# Tuning a helical minibinder against a BLUF domain protein

A tyrosine sits on one of this target's strands, its ring and hydroxyl offering both packing and hydrogen bonding at a site bordered by a leucine-bearing helix and charged loops. The target is a BLUF domain-containing protein from Rubellimicrobium rubrum, possibly just one domain of it.

Target sequence: MDWLAGAMTWSGDTNPPGRGALVSDLLSLSLACVGEPRQMPLCRLVYASLRGPRSPSDLVKILETSEARNAVEAITGALVLTPDHYLQLLEGERRVVDACYQRICRDPRHSYVGLILFELIDERLFPDWSMSAVDLSEGDGMAPYTEGKEFRPEELPRAVIEQLFRDVAARLRRR

Starting binder, 63 residues: PPPMSEKDKEIILRWIERYEDRGIFSSELARKIQRAIEESNGDGNDEDLQEALSILYAIANFA

Predicted complex (target, then binder):
Amino acid sequence: MDWLAGAMTWSGDTNPPGRGALVSDLLSLSLACVGEPRQMPLCRLVYASLRGPRSPSDLVKILETSEARNAVEAITGALVLTPDHYLQLLEGERRVVDACYQRICRDPRHSYVGLILFELIDERLFPDWSMSAVDLSEGDGMAPYTEGKEFRPEELPRAVIEQLFRDVAARLRRR
Amino acid sequence: PPPMSEKDKEIILRWIERYEDRGIFSSELARKIQRAIEESNGDGNDEDLQEALSILYAIANFA
Repeated sequence: MDWLAGAMTWSGDTNPPGRGALVSDLLSLSLACVGEPRQMPLCRLVYASLRGPRSPSDLVKILETSEARNAVEAITGALVLTPDHYLQLLEGERRVVDACYQRICRDPRHSYVGLILFELIDERLFPDWSMSAVDLSEGDGMAPYTEGKEFRPEELPRAVIEQLFRDVAARLRRR
Repeated sequence: PPPMSEKDKEIILRWIERYEDRGIFSSELARKIQRAIEESNGDGNDEDLQEALSILYAIANFA
């Protein structure tokens, strides 16, 4: 169900008159709908996917279409590289993040997409970056979060995931 | 995975430069990815190439 489709649709016996009174009525309704800036709910979503083979020609197709989507610069976050998985955090307006995640889940080129965390938020952790990558795949990069064991994103406590991304945000700020 | 054509290589390298200019990659990561693409012989099974493609894929879907 599309919430926006019915917002300004009338079904009634009111006929719009000329320019005077009806315009004033429509402006009053519009001001009531838009009069105070609506704080769109922000959310944060973290998901994991397996690293796997990629076709260069598939990547080129995605790159060529990504510019049209970049106009929505509403999604911010970070991509974390681990030895076997990507962890990605998305923040933004809820409808935009929902649509983005659904596209990821339907893409047959994405392996084993698993939702780790979803929450409504008041403030972004990554307000200054559209999407930045941090490489924790080499050496002991993941060791603080896994206690040296194999990384299994679905088994990590929420607090560990949160600390990981707070550490990532701090690294990006200190460039 | 299919081999990388020279046309695809040129396009991918151009996008790596764009992403670095926008601050999406650190300079170190950008050079690592660029080197993996430039030094590839087109073998789709090259491990460094696959890492570079995977990173770019993950970012391009949301950038």

That tyrosine is target Y86. The binder's third helix lies against it and reaches target L79, L81 and I62, while the first helix covers target V60 and L63. All structures and effects of substitutions here are computed predictions rather than measurements.

## D8L

This mutant should bind less tightly than the starting design. Binder D8, in the first helix, rests against target V60, so leucine might seem a natural partner. However, the leucine cannot be placed reliably in the modelled complex, which leaves the loss unexplained. Aspartate stays.

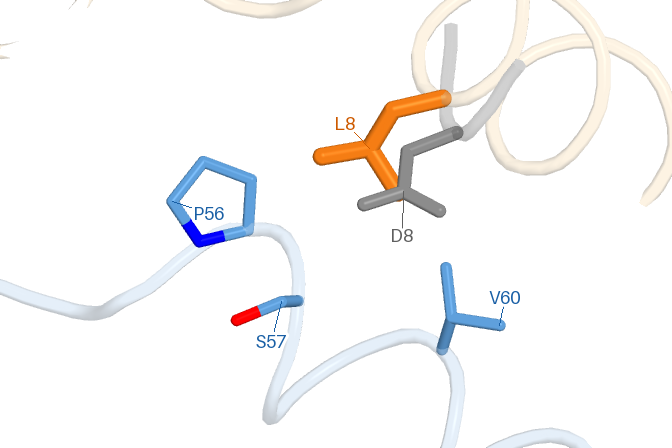
D8L near target P56, S57 and V60, with the old side chain in gray, the new one in orange and target residues in blue. Here and below, any dashes link polar atoms that lie close in one sampled model; the text counts only contacts that most of the models share.

## D8E/A63Q

The predicted interaction is better than the starting design's, making this the best design so far. Binder E8 keeps the negative charge and, being one carbon longer, reaches target P56 and S57 as well as V60. At the binder's C-terminus, A63 only grazed the target, whereas Q63 forms a backbone-to-backbone hydrogen bond with target N70. Either substitution could be responsible, and both carry forward.

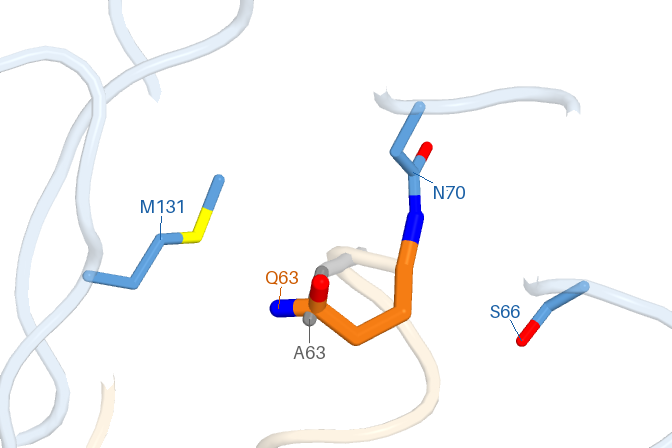
A63Q with target S66, N70 and M131.

## R22Y/Y57E

Predicted affinity falls sharply relative to the best design so far, and the pair is dropped. Binder position 22 has no steady contact before or after. In the third helix, Y57 lies against target R54, I62 and R109; glutamate keeps the first two and adds a salt bridge to R54, but loses R109. A charge pair may be poor compensation for a broad aromatic face, although R22Y could also contribute.

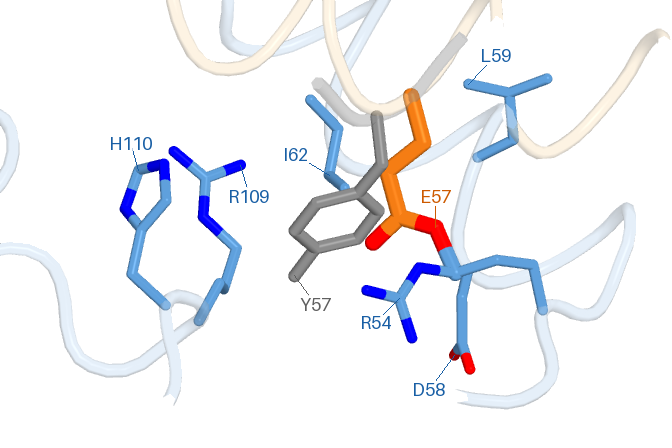
Y57E among target R54, I62, R109 and H110.

## E8D/L29M/L53K

This mutant should bind about as well as the best design so far, which stays in place. Binder D8 retreats to target V60 alone, while M29 in the second helix spreads across target A133, V134 and D135, where leucine only brushed A133. Binder K53 trades target R54 and P56 for S55 and L59. Gains and losses may cancel, or each may matter little.

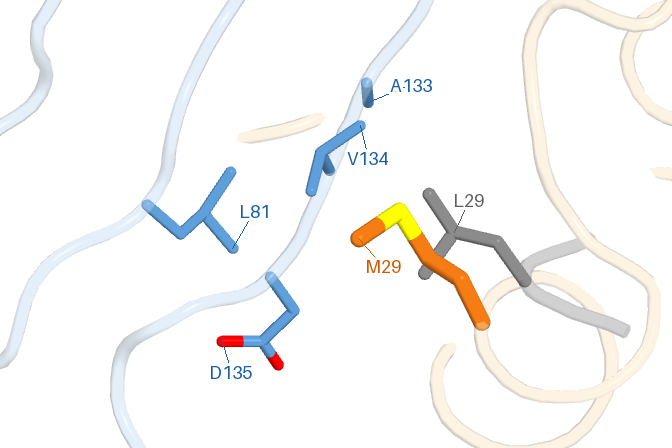
L29M beside target L81, A133, V134 and D135.

## A58L/A60V/F62Y

The modelled interaction is far worse than that of the best design so far, so none of these third-helix substitutions is kept. Binder L58 retains alanine's partners, but V60 loses a backbone hydrogen bond to target S66. Binder F62 had nestled against target Q88, L90 and M131; tyrosine instead meets I104, D107 and H110, hydrogen bonding to D107. Its hydroxyl may suit the original, largely nonpolar spot poorly, though the three effects cannot be separated.

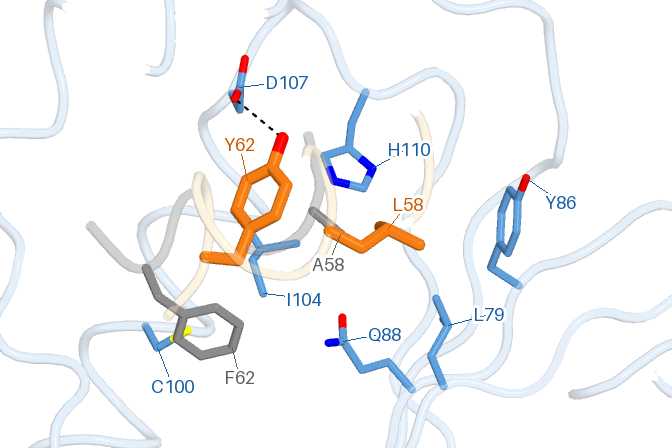
F62Y and A58L, with the old binder overlaid on the new pose, near target L79, Y86, Q88, D107 and H110.

## A58R/A60E

Computed affinity drops steeply from the best design so far, and both alanines stay. Binder R58 still touches target L79 and Y86, but the backbone hydrogen bond to target Q88 gives way to a bond with the backbone of R109. Binder E60 still meets target L63 and S66, while binder Y19 loses L63. A plausible cost is partly burying two charges beside leucines without a salt bridge to the target for either.

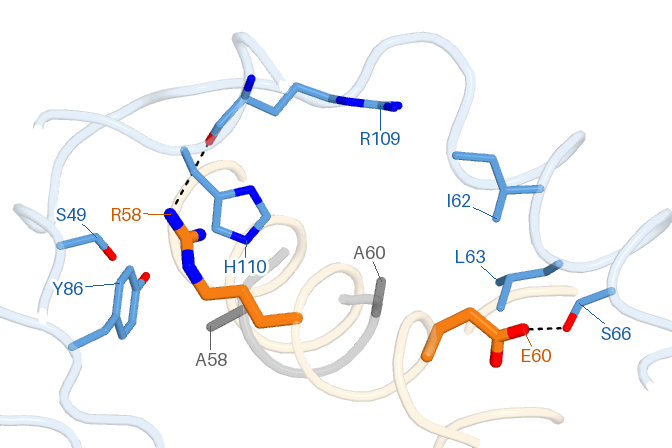
A58R and A60E with target L63, S66, Y86 and R109.

## W15F

The binder with W15F is expected to bind more weakly than the best design so far, so tryptophan remains. W15, in the first helix, lies on target L63 and E67. Phenylalanine keeps both and even adds E64, so the contacts do not explain the loss. Tryptophan's larger ring may simply cover this stretch of helix better.

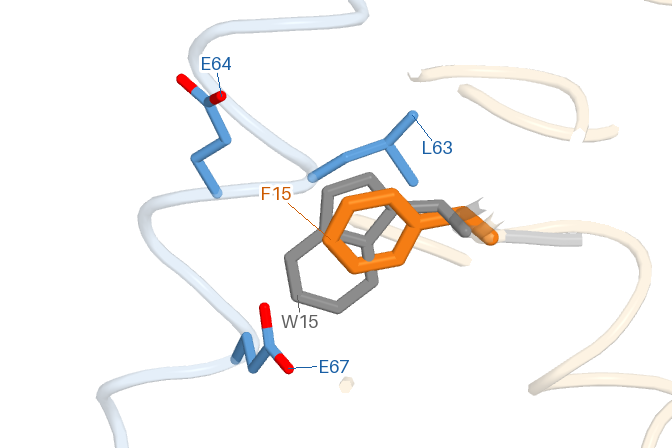
W15F against target L63, E64 and E67.

## I12V

The predicted interaction is weaker than that of the best design so far, and isoleucine is retained. Binder I12 spans target L59 and V60, while valine, one carbon smaller, reaches only L59. Nearby, binder E8 loses target S57. The first helix seems to need isoleucine's reach to fill this hydrophobic patch.

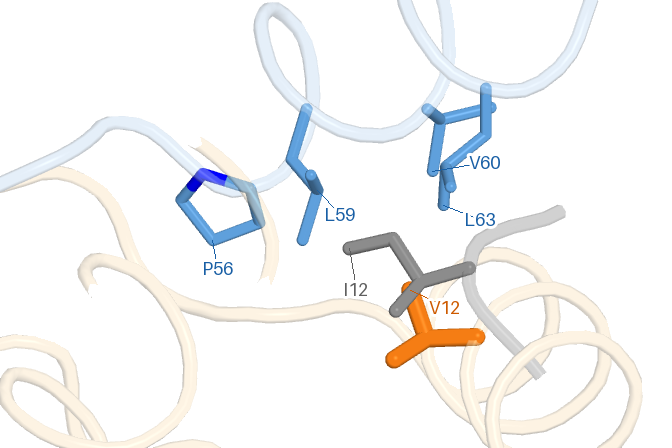
I12V facing target P56, L59, V60 and L63.

## A60W

Expected affinity decreases greatly against the best design so far, and the substitution is discarded. Binder A60 sits against target L63, with its backbone hydrogen bonded to target S66. Tryptophan has no dependable modelled position, so its contacts are unknown. A reasonable guess is that the helices approach too closely here to admit an indole ring.

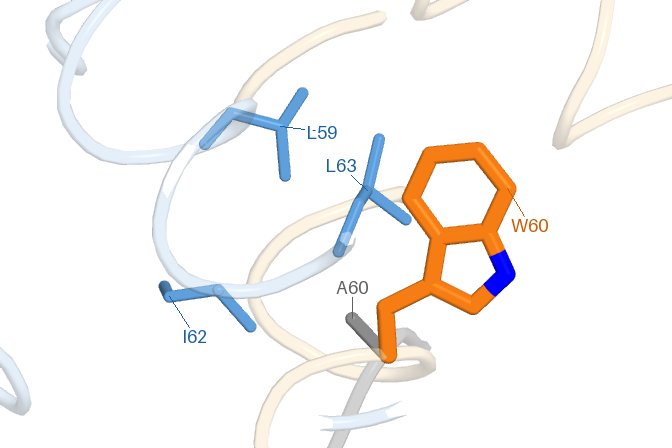
A60W near target L59, I62 and L63.

## A58M

This mutant should bind more tightly than the best design so far, and takes its place. Binder A58 touched target L79 and Y86 and made a backbone hydrogen bond to Q88. Methionine preserves all of that and extends its packing to target Y47, Q88 and H110, although binder I55 loses a backbone hydrogen bond to target Y86.

As the only substitution, A58M earns the credit. A flexible, uncharged chain probably fills space that alanine leaves empty. Leucine and arginine did not make these extra packing contacts, though neither was tested alone.

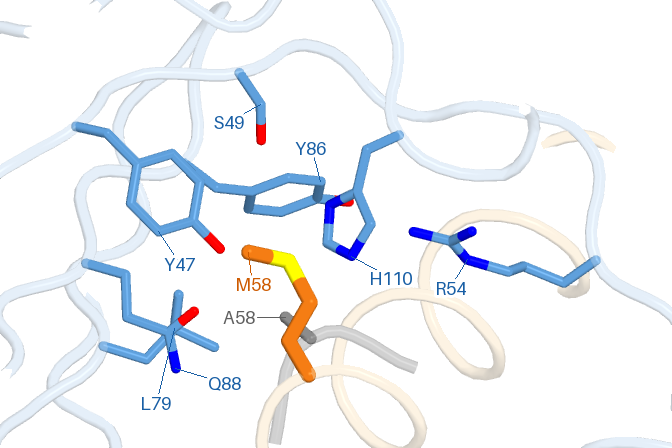
A58M among target Y47, L79, Y86, Q88 and H110.

## E8Y/L29A/Q50E

The computed interaction is much poorer than that of the best design so far, and all three are set aside. Binder Y8 holds target V60 but loses P56 and S57. A29 gives up leucine's contacts with target L81 and D135, and binder K32 loses its salt bridge to D135. Binder E50 hydrogen bonds to target S55, where glutamine had bonded to the backbone of R54. Several parts of the interface thin out together, so no single culprit emerges.

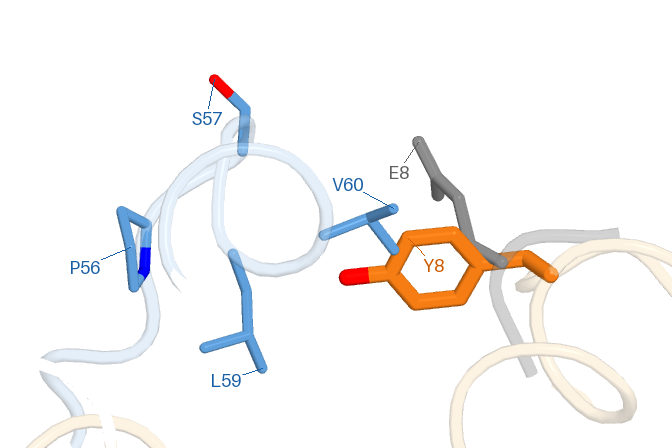
E8Y beside target P56, S57, L59 and V60.

## I11T/R18K/G44P

Predicted affinity rises, and this mutant becomes the best design so far. Binder I11 had leaned on target V60, whereas threonine only skims V60 and E64. Positions 18, in the first helix, and 44, in a loop, make no steady target contact in either form.

Elsewhere, binder W15, E47 and Y57 gain target E64, P53 and P56 respectively, while binder M4 and E8 lose contacts. These shifts offer no clear explanation. Proline might stiffen the loop before the third helix, but its effect is not isolated, and all three substitutions carry forward.

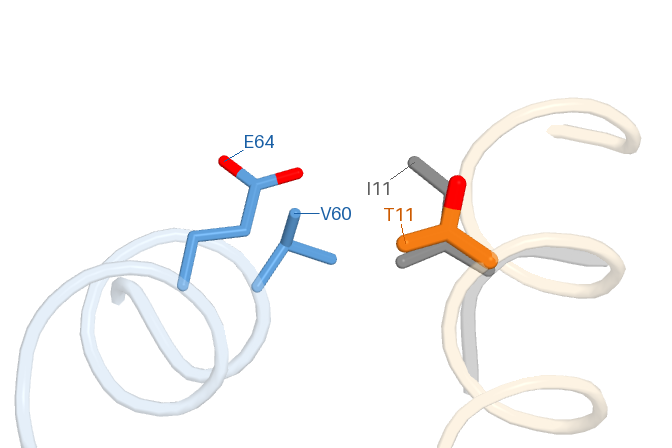
I11T with target V60 and E64.

## S54G

The binder with S54G should bind about as tightly as the best design so far, which keeps its serine. By now binder S54, in the third helix, only brushes target G52, R54, P56 and Y86, and glycine brushes Y86 alone. Binder I55 exchanges packing on Y86 for a backbone hydrogen bond to it. The serine side chain appears to add little in this setting.

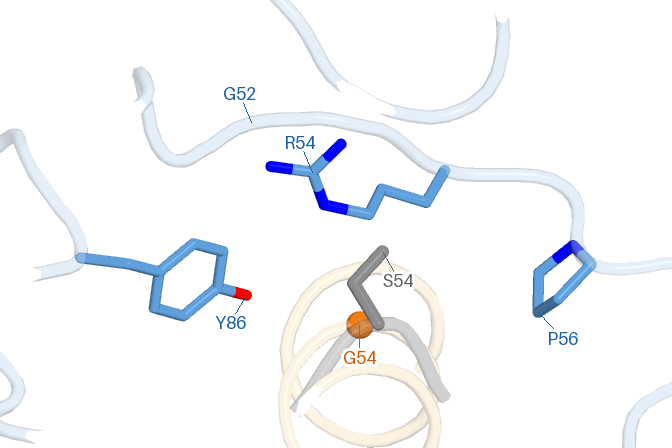
S54G near target G52, R54, P56 and Y86.

## R22K/F25M/L53F

The modelled interaction is worse than that of the best design so far, and the set is not kept. Binder R22 now forms a salt bridge with target E67, which lysine preserves, and F53 meets target P56 and L59 just as leucine did. The binder's loop residue F25 rested on target A133, which methionine hardly reaches, and binder I59 loses target M131 and S132. A looser hold on that stretch may be the cost, whichever substitution causes it.

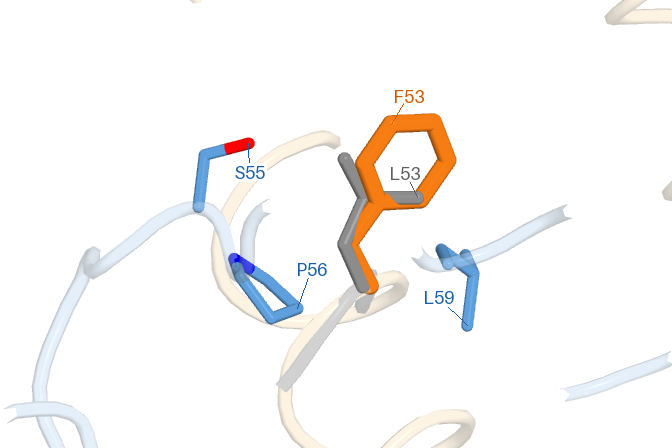
L53F against target S55, P56 and L59.

## L49G/N61L

Computed affinity holds about level with the best design so far, which is retained. Binder position 49, in the third helix, has no steady target contact either way. Binder N61 hydrogen bonds to target R69 through both backbone and side chain; leucine loses these bonds and merely grazes target I62, S66 and H110. New contacts from binder Q50, E51 and L53 to target G52 and S55 might compensate.

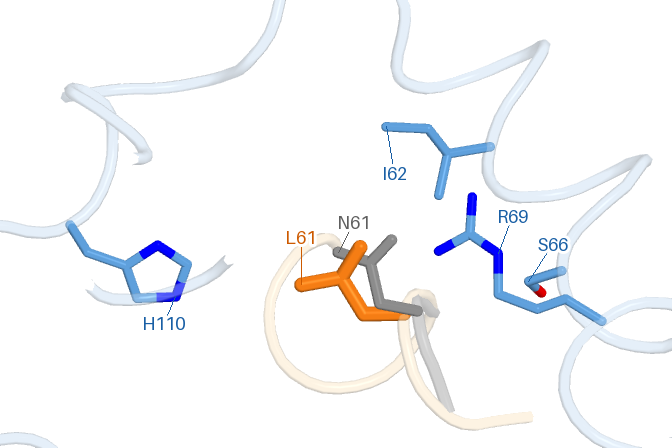
N61L in the double mutant, with target I62, S66, R69 and H110.

## N61L

Alone, N61L is predicted to bind less tightly than the best design so far, so asparagine stays. Leucine settles against target I62 and keeps the backbone hydrogen bond to R69, but cannot supply the side-chain bond, which probably accounts for the loss. Comparison with the double mutant suggests that L49G offsets this cost indirectly, by a route the contacts do not establish.

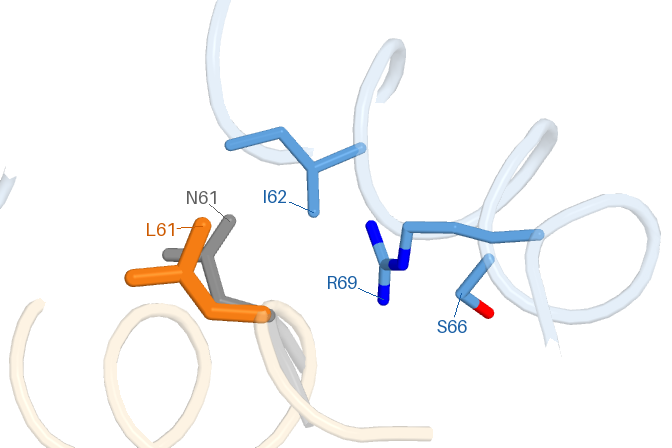
N61L alone, with target I62, S66 and R69.

## What this target wants from a binder

The best design overall carries D8E/I11T/R18K/G44P/A58M/A63Q. It is predicted to bind far better than the starting design, with a confidently modelled interface.

Final sequence: PPPMSEKEKETILRWIEKYEDRGIFSSELARKIQRAIEESNGDPNDEDLQEALSILYMIANFQ

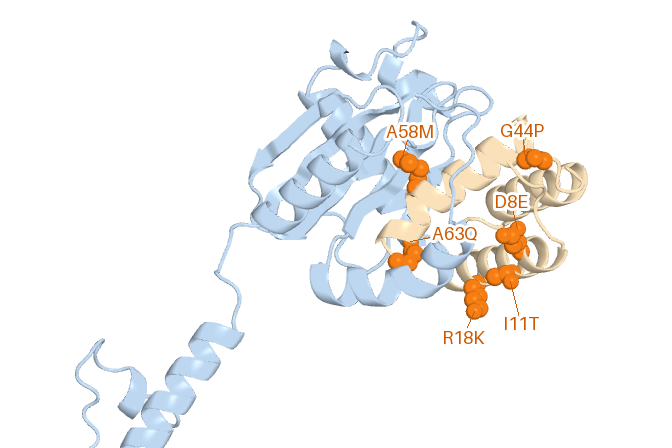
The final complex, with the target in pale blue, the binder in pale orange and side chains that differ from the start as orange spheres.

The predictions favor a largely hydrophobic third helix on the binder. The clearest gain is methionine at 58, against target L79, Y86 and H110. Around it, binder I59 covers target L79 and M131, F62 meets target L90 and C100, and Y57 combines ring packing with hydrogen bonds to target D107 and R109. Small alanine is favored at binder position 60, and asparagine at 61 for bonding to target R69.

On the first helix, the predictions prefer full-sized hydrophobic residues, I12 and W15, over target V60 and L63, with an acidic residue at position 8. Binder I24 and F25 hold target A133, and binder L29 touches target L81. Salt bridges complete the interface: binder R22 to target E67, K32 to D135 and E138, and E51 to R51.

Single substitutions argue against leucine at binder position 8 or 61, smaller side chains at 12 or 15, and tryptophan at 60. Charges at 57, 58 or 60, tyrosine at 62 and alanine at 29 also look unfavorable in the predictions, with less certainty because each came with other changes.